# An antibody against a Photorhabdus luminescens protein

An aspartate sits just ahead of an arginine-rich helix in this target, a protein from Photorhabdus luminescens subsp. laumondii TTO1, placing a negative charge beside several positive ones.

Target sequence: MHISLPHWICEEDMQLFATRLKEAREARKMTQARLAELLNVDRRVYNRWERGASVPQLDAVVRIAQVLQSSLDSLVGLEPMTPPQIHNPRLQALVMQMDSLSDEDQQALIVLMDSLLKRSKMTQLLTS

Starting antibody Fv: VH: EVKLHQSGAELVNPGASVKISCKAPGYTPSYYTIEWVKQRPGHGLEWIGEITPANGETNYNEKFKDKATFTADTSSNTAYMQLSSLTSDDSAVYYCAKNINGYWGQGTTVTVSS VL: DIELTQSPSSMYASLGERVTITCKASQDDDDYLNWFQQKPGKSPKTLIYHADKLEDGVPSRFSGSGSGQDYSLIISSLEFEDMGIYYCLQLGDNTGTFGGGTKLELK

Modelled complex:
């Protein structure tokens, strides 16, 4: 048993996914035939996905993301194709722990971070 | 080498229907296509059509659109072809193949008695 | 609808010969053309997929070439086990057509 794709998916959403899919595949320097083979998908079905003629169901989108090592958000257009990274490894480790703080402490951190970012933007504008 | 298992031979009366199964063993990714193929004795291969079980999409050769109906049950990894209003011209071996560039079933002989 | 003309319908060849079988399609369908071998009483066996890709386990003496509307199956040096009937299949977006077959017999 399988679920048909919802017919309310509009043409614009299908074209955005198709564009992001093509971009992610080409970033890996991979042909449609090769990616279809890795996904074990009929190449004609895969081609329809990249043309925007149809959209895969969620399980296929997850496998595409795994094979291409792309995020689901980037494939569906919720995030840029190159998500930001925190380069400072100590900062990244701390950020991963912030949700365990009390609500009061999280709010204080938000205020501090926002203030520092505004200061940084001001400095860039004054020195450029 | 055979990776698809088809249901057994059928002896049927004219005007009846028959349903042939094609089971893929093990885990099968969602978006493969099952092709159905006919071969009458002493004849070549004919493409009947195909089904993509994941979304139910089907394509039929115009010659067979009133003869064959494809269905699939993804929970059992099984595709089906039903042949209706059988005549002696429908007596043949019927094959299924996954993605056509993969593996074939062993074939199912359908014999329409006179 | 795709029409697919396979030539020759039959042929004789000697062991060690180079054999070429051709398929001409009425339409270009992005090289989604496959080649199969069928021996008497057996299921077809895929040899070549996507015009020129060799299926796993198929001897390297088999190759496929061509693009667009003109495709060939090539056996570089015929062996006894290569006798049988060969078919091409072209799959379009929503269509499929087999060639008429080529019976390959030992001379």
């Amino acid at each position: 048993m399988h679920i048909s794709l919802p017919h309310w998916i509009c043409e614009e959403d299908m074209q955005l996914f198709a564009t992001r899919l093509k971009e992610a595949r080409e970033a890996r320097k991979m042909t449609q035939a090769r990616l279809a083979e890795l996904l074990n998908v009929d190449r004609r079905v895969y081609n329809r996905w990249e043309r925007g003629a149809s959209v895969p169901q969620l399980d296929a989108v997850v496998r595409i993301a795994q094979v291409l090592q792309s995020s689901l958000d980037s494939l569906v257009g919720l995030e840029p194709m190159t998500p930001p990274q925190i380069h400072n490894p100590r900062l990244q480790a701390l950020v991963m722990q912030m949700d365990s703080l009390s609500d009061e402490d999280q709010q204080a951190l938000i205020v501090l971070m926002d203030s520092l970012l505004k200061r940084s933007k001001m400095t860039q504008l004054l020195t450029s | 080498e055979v990776k698809l298992h088809q249901s057994g031979a059928e002896l049927v009366n004219p005007g009846a229907s028959v349903k042939i199964s094609c089971k893929a063993p093990g885990y099968t990714p969602s978006y493969y296509t099952i092709e159905w193929v006919k071969q009458r004795p002493g004849h070549g291969l004919e493409w009947i059509g195909e089904i993509t079980p994941a979304n139910g999409e089907t394509n039929y050769n115009e010659k067979f659109k009133d003869k064959a109906t494809f269905t699939a049950d993804t929970s059992s990894n099984t595709a089906y072809m039903q042949l209706s209003s059988l005549t002696s011209d429908d007596s043949a071996v019927y094959y299924c193949a996954k993605n056509i560039n993969g593996y074939w079933g062993q074939g199912t002989t359908v014999t329409v008695s006179s | 609808d795709i029409e697919l003309t396979q030539s020759p319908s039959s042929m004789y060849a000697s062991l060690g010969e180079r054999v070429t079988i051709t398929c001409k399609a009425s339409q270009d369908d992005d090289d989604y053309l496959n080649w199969f071998q069928q021996k008497p009483g057996k299921s077809p066996k895929t040899l070549i997929y996507h015009a020129d890709k060799l299926e796993d386990g198929v001897p390297s003496r088999f190759s496929g070439s061509g693009s667009g509307q003109d495709y060939s199956l090539i056996i570089s040096s015929l062996e006894f086990e290569d006798m049988g009937i060969y078919y091409c299949l072209q799959l379009g977006d929503n269509t499929g057509t087999f060639g008429g077959g080529t019976k390959l017999e030992l001379k």

The structures were predicted and each outcome reflects a computed assessment of the interface, so nothing here was measured. Antibody residues carry H: or L: for the heavy or light chain and are numbered sequentially along each; target residues have no prefix.

Each step mutated the parent sequence, the best design up to that point. The starting antibody had no reliable predicted placement on the target.

## Step 1: H:N55D

H:N55D outperformed the starting antibody in silico and became the parent sequence. The model now settled on a pose, with H:Asp55 in CDR-H2 forming a salt bridge to Arg48. Swapping a neutral amide for a similarly sized carboxylate probably gave the loop an anchor on the basic helix.

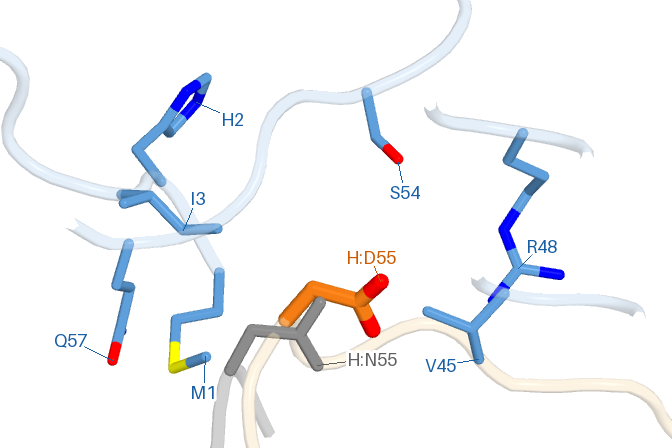
H:N55D near Val45, Arg48, Ser54 and Gln57, with the old side chain gray, the new one orange and target residues blue. The close-ups each come from a single predicted structure, whose polar contacts are dashed; only those that persist from model to model count as bonds in the text.

## Step 2: H:S30D/H:D55P/L:Y32N

H:S30D/H:D55P/L:Y32N came out behind in the prediction and was dropped. No dependable pose remained. In the parent, H:Ser30 had hydrogen-bonded to Asp-adjacent loop residue Asn40, L:Tyr32 had rested against Arg43, and H:Asp55 had paired with Arg48. Proline cannot form that salt bridge, a plausible cause, though three positions changed together.

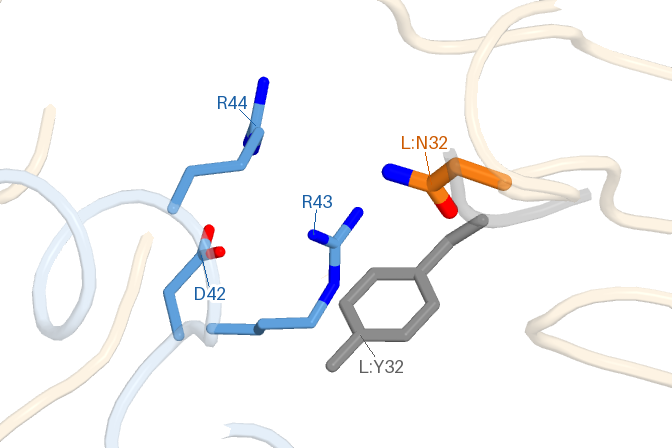
L:Y32N overlaid on the earlier pose, beside Asp42, Arg43 and Arg44.

## Step 3: H:P29E

H:P29E left predicted binding about the same and was not kept. H:Pro29 in CDR-H1 had only grazed Asp59, and the glutamate found no lasting partner.

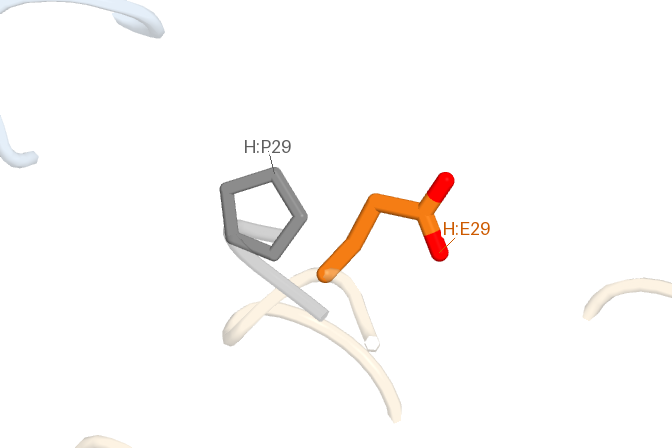
H:P29E with the old binder overlaid on the new pose and no target residue close enough to draw.

## Step 4: H:P29E/H:I100P/L:N94T

H:P29E/H:I100P/L:N94T was predicted to strengthen binding greatly and was carried forward. This time H:Glu29 lay against Asn40 and formed a salt bridge with Arg63. H:Pro100 in CDR-H3 covered Asn40, Val41 and Asp42, as isoleucine had, while H:Asn99 lost its hydrogen bond to Asp42. Neither residue at L:94 made steady contact.

Since H:P29E alone had been neutral, the gain apparently needed at least one of its companions. Proline may have stiffened CDR-H3 in a useful shape.

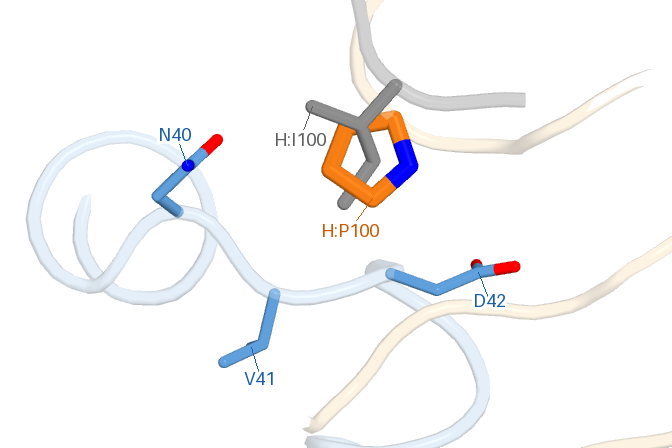
H:I100P beside Asn40, Val41 and Asp42.

## Step 5: H:Y31F/L:D30W/L:Y32A

H:Y31F/L:D30W/L:Y32A underperformed in silico, so the parent stayed. H:Tyr31 had nestled among Val41, Val45, Trp49 and Ala60, hydrogen-bonding to Asp59 and the backbones of Asp42 and Gln57. Phenylalanine, lacking the hydroxyl, kept only Trp49 and Ala60. In CDR-L1, alanine gave up L:Tyr32's bond to Asp42 and its packing on Arg44, and L:Trp30 found no partner. New polar contacts elsewhere apparently did not compensate.

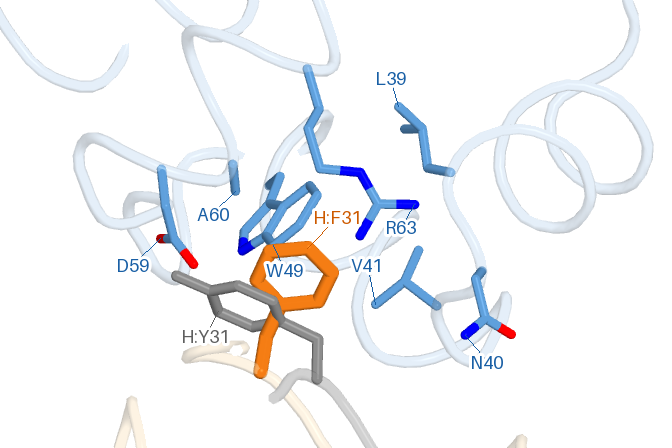
H:Y31F among Val41, Trp49, Asp59, Ala60 and Arg63.

## Step 6: L:D31L/L:D93S

L:D31L/L:D93S was predicted to weaken binding and was set aside. Both positions actually gained contacts: L:Leu31 reached Arg43, Arg44 and Asn47, and L:Ser93 in CDR-L3 hydrogen-bonded to Arg48 and Arg51. However, Arg48 traded H:Asp55 for H:Glu50 and H:Glu57, and H:Thr33 lost its bond to Asp42. That rearrangement, or removing two negative charges near a basic helix, may have outweighed the gains.

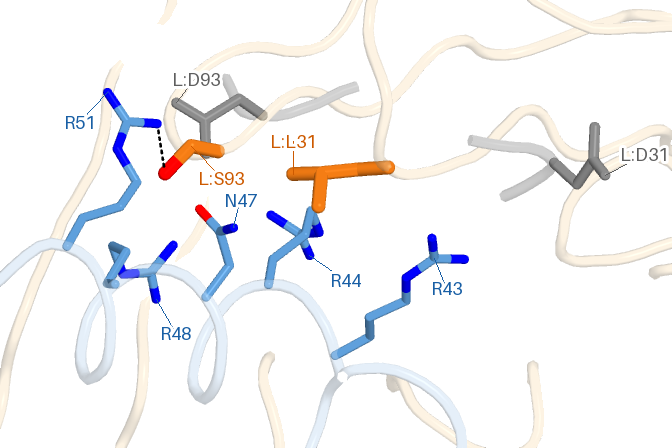
L:D31L/L:D93S along Arg43, Arg44, Asn47, Arg48 and Arg51.

## Step 7: H:N99Q/H:P100I

With H:N99Q/H:P100I, the design fell behind in the prediction and was discarded. Glutamine brushed Asp42 and Arg44 just as asparagine had. Isoleucine still covered Asn40 and Val41 but no longer Asp42. This fitted a preference for proline at H:100 without isolating it.

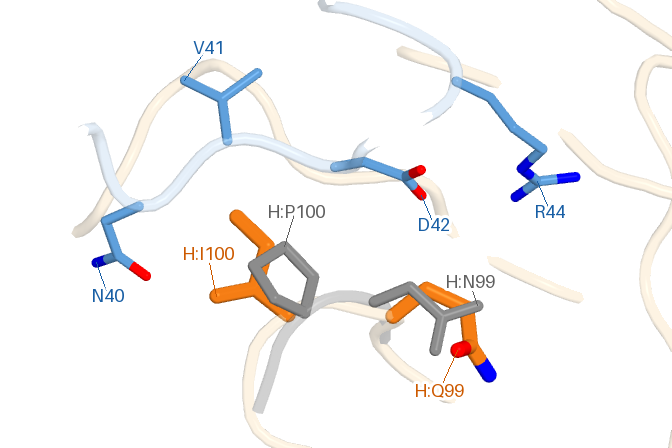
H:N99Q/H:P100I near Asn40, Val41, Asp42 and Arg44.

## Step 8: L:D93A

L:D93A performed on a par with the parent in silico and was not adopted. The aspartate had only skimmed Arg44 and Asn47, so losing those contacts seemingly cost little.

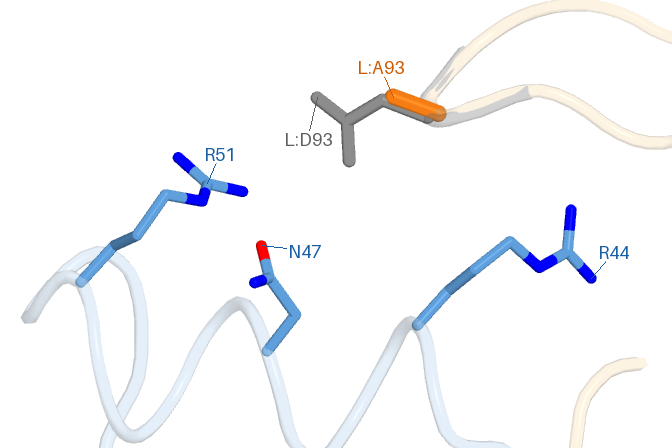
L:D93A near Arg44, Asn47 and Arg51.

## Step 9: H:T52L/L:Y32D

Predicted binding weakened with H:T52L/L:Y32D, and the parent was retained. H:Thr52 in CDR-H2 had packed against Val45 and hydrogen-bonded to Arg48; leucine managed only the packing. Arg48 also left H:Asp55 for other acidic partners. L:Asp32 scarcely reached Arg43 and Arg44, losing the tyrosine's hold on Asp42. Either mutation could have been responsible.

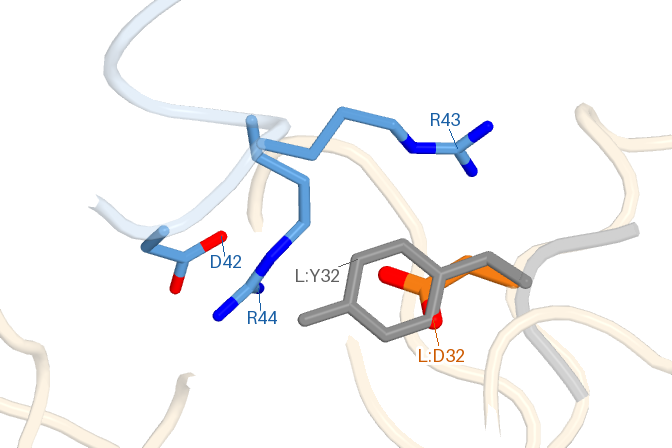
L:Y32D beside Asp42, Arg43 and Arg44.

## Step 10: H:Y31L/H:E57Y/H:P100F/L:K53H

H:Y31L/H:E57Y/H:P100F/L:K53H came out far behind in the prediction and went no further. H:Leu31 kept only Val41 and Trp49, without the tyrosine's hydrogen bonds. H:Phe100 had no steady contact, perhaps being too bulky for the proline's place, and Asp42 lost its bonds to H:Thr33 and L:Tyr32. H:Tyr57 lay against Arg48 as glutamate had, while L:His53 lost a marginal contact with Glu37. No single cause could be separated out.

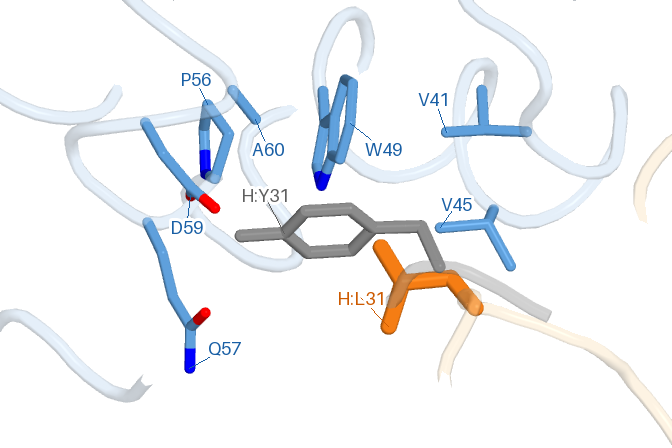
H:Y31L among Val41, Val45, Trp49, Gln57, Asp59 and Ala60.

## Step 11: H:E50F/H:N99E/L:D93R

H:E50F/H:N99E/L:D93R underperformed the parent in silico and was rejected. Phenylalanine replaced H:Glu50's salt bridge to Arg44 with plain packing, and H:Glu99 remained peripheral. L:Arg93 brought positive charge close to Arg51. As alanine had been tolerated at L:93, any harm there probably came from repulsion.

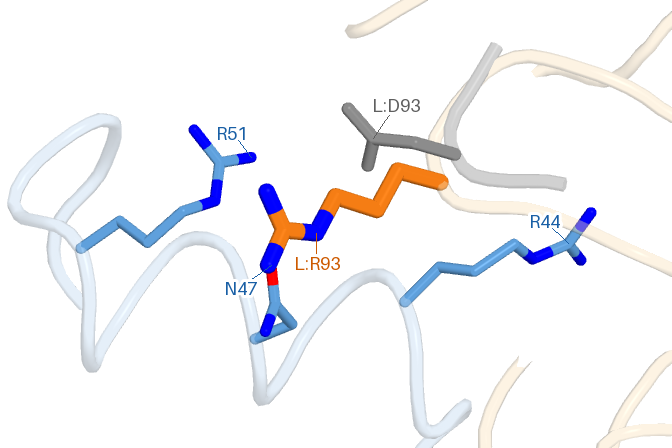
L:D93R near Arg44, Asn47 and Arg51.

## Step 12: H:T52V

H:T52V was predicted to weaken binding and was not kept. Valine resembles threonine in shape but has a methyl in place of the hydroxyl. It preserved the Val45 packing and lost the hydrogen bond to Arg48, which switched from H:Asp55 to H:Glu50. Asp42 also lost two hydrogen bonds. Together with the leucine variant, this suggested that the hydroxyl helped position Arg48.

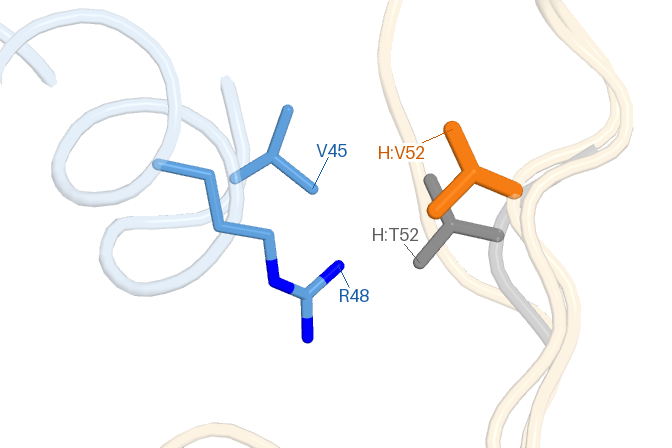
H:T52V beside Val45 and Arg48.

## Step 13: H:Y31D/H:T33V

H:Y31D/H:T33V came out ahead in the prediction and became the parent sequence. H:Asp31 gave up the tyrosine's hydrogen bonds but still touched Val41 and Trp49, and added a salt bridge to Arg63. H:Val33 stayed against Asp42 without threonine's hydrogen bond, and H:Glu50 lost its bridge to Arg44. The new charge pair may have offset these losses, but neither mutation was tested alone.

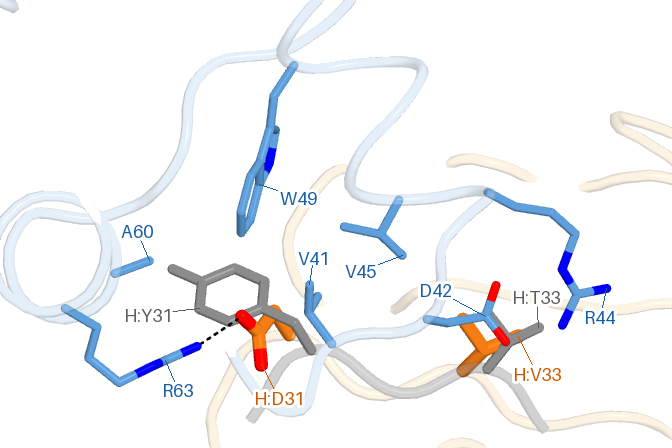
H:Y31D/H:T33V near Val41, Asp42, Arg44, Trp49 and Arg63.

## Step 14: H:P100E

H:P100E underperformed badly in silico and was discarded. Proline had rested on Asn40 and Val41; with glutamate, the model could no longer place the antibody reliably. A carboxylate so near Asp42 was probably repelled, and the loop may also have lost rigidity.

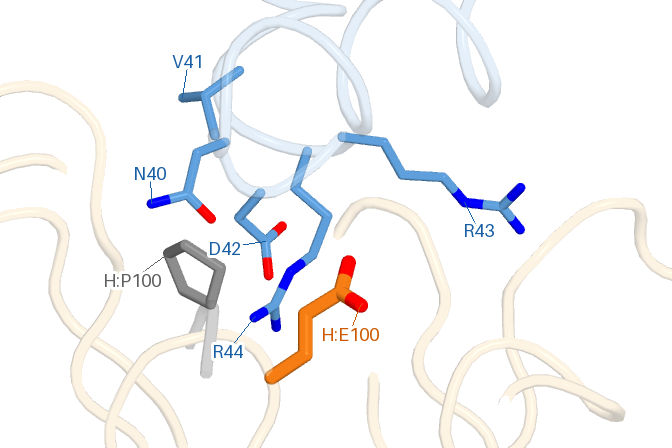
H:P100E overlaid on the earlier pose, beside Asn40, Val41, Asp42, Arg43 and Arg44.

## Step 15: L:D93A

On this newer parent, L:D93A again made no appreciable difference to predicted binding and was left out. Aspartate and alanine both made only glancing contact with Arg44.

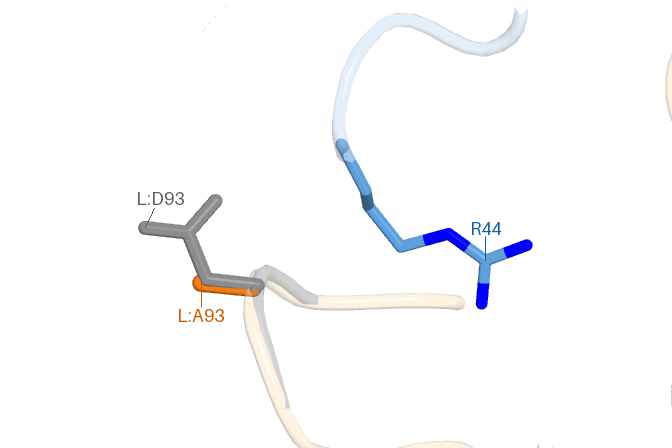
L:D93A near Arg44, with the old binder overlaid on the new pose.

## Step 16: H:D31G/L:D30P/L:L91I/L:D93Q

H:D31G/L:D30P/L:L91I/L:D93Q outperformed the parent in silico and replaced it. Glycine gave up the Arg63 salt bridge and side-chain packing but formed a backbone-to-backbone hydrogen bond with Asp42. In CDR-L3, L:Ile91 packed against Arg44, while L:Gln93 bonded to that arginine's backbone and lay along it and Asn47. Their predecessors had hardly reached the target.

L:Pro30 lost a backbone bond to Arg43, and L:Tyr32 left Asp42 and Arg44, but H:Val33 gained Arg44 and H:Pro100 regained Asp42. A closer fit around Arg44 was a plausible shared benefit.

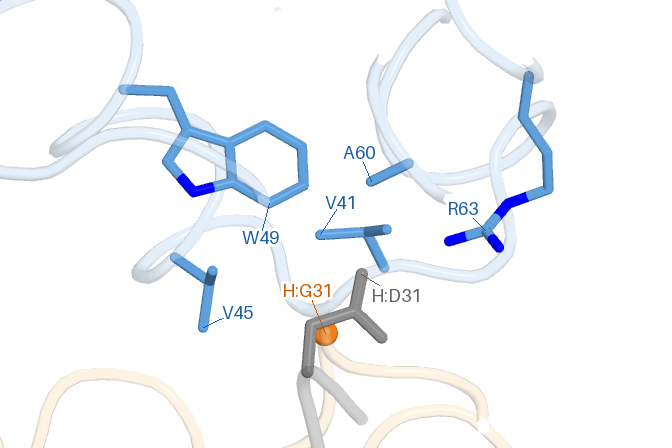
H:D31G near Val41, Val45, Trp49, Ala60 and Arg63.

## Step 17: H:G31Y/H:P100E

H:G31Y/H:P100E was predicted to weaken binding sharply and was dropped. Tyrosine regained broad packing around Val41 and Trp49, but the pose shifted and H:Glu100 sat close to the like charge of Asp42. Given step 14, the glutamate was the likelier cause.

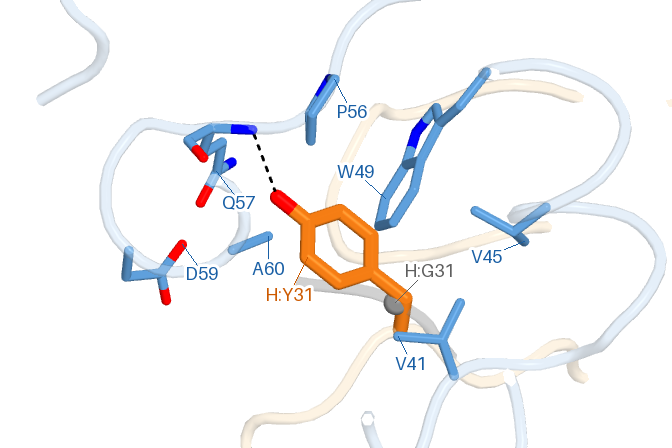
H:G31Y among Val41, Val45, Trp49, Gln57, Asp59 and Ala60.

## The best design

The step 16 design was best overall, far ahead of the start in the prediction and with a confidently modelled interface. It carried H:P29E/H:Y31G/H:T33V/H:N55D/H:I100P and L:D30P/L:L91I/L:D93Q/L:N94T.

Final sequence: VH: EVKLHQSGAELVNPGASVKISCKAPGYTESGYVIEWVKQRPGHGLEWIGEITPADGETNYNEKFKDKATFTADTSSNTAYMQLSSLTSDDSAVYYCAKNPNGYWGQGTTVTVSS VL: DIELTQSPSSMYASLGERVTITCKASQDDPDYLNWFQQKPGKSPKTLIYHADKLEDGVPSRFSGSGSGQDYSLIISSLEFEDMGIYYCLQIGQTTGTFGGGTKLELK

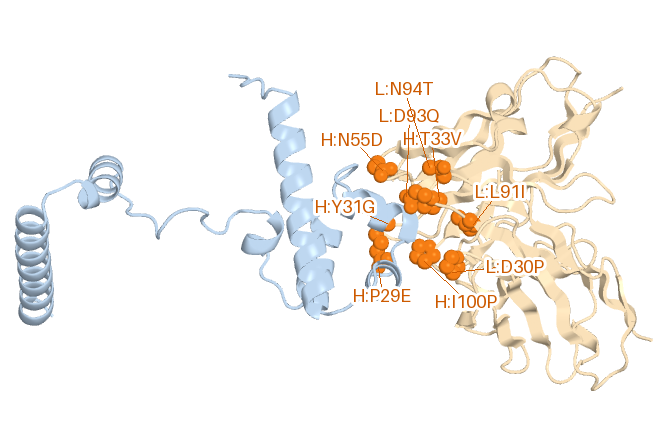
The final complex, with the target pale blue, the antibody pale orange and side chains differing from the start as orange spheres.

## What the target wants

The predictions favored an aspartate at H:55 to pair with Arg48, supported by a threonine at H:52 that hydrogen-bonded to the same arginine and packed on Val45. Both preferences rested on single mutations.

Along Asn40, Val41 and Asp42, they favored a compact, uncharged proline at H:100. In the best design, H:Asn101 also bonded to Asn40, the H:Gly31 backbone to Asp42, and H:Ser30 to Asp59. A large side chain at H:31 was not required.

Arg44 was enclosed by H:Val33, L:Ile91 and L:Gln93 and paired with H:Glu35, while L:Tyr32 rested on Arg43. This suggested aliphatic packing with polar partners nearby, although those contributions were never isolated.

The predictions argued most clearly against glutamate at H:100 and against removing the H:52 hydroxyl. Less certainly, they disfavored a bulky ring at H:100, arginine at L:93 and replacing L:Tyr32. Acidic side chains appeared to help when they met an arginine directly, not merely because the site was basic.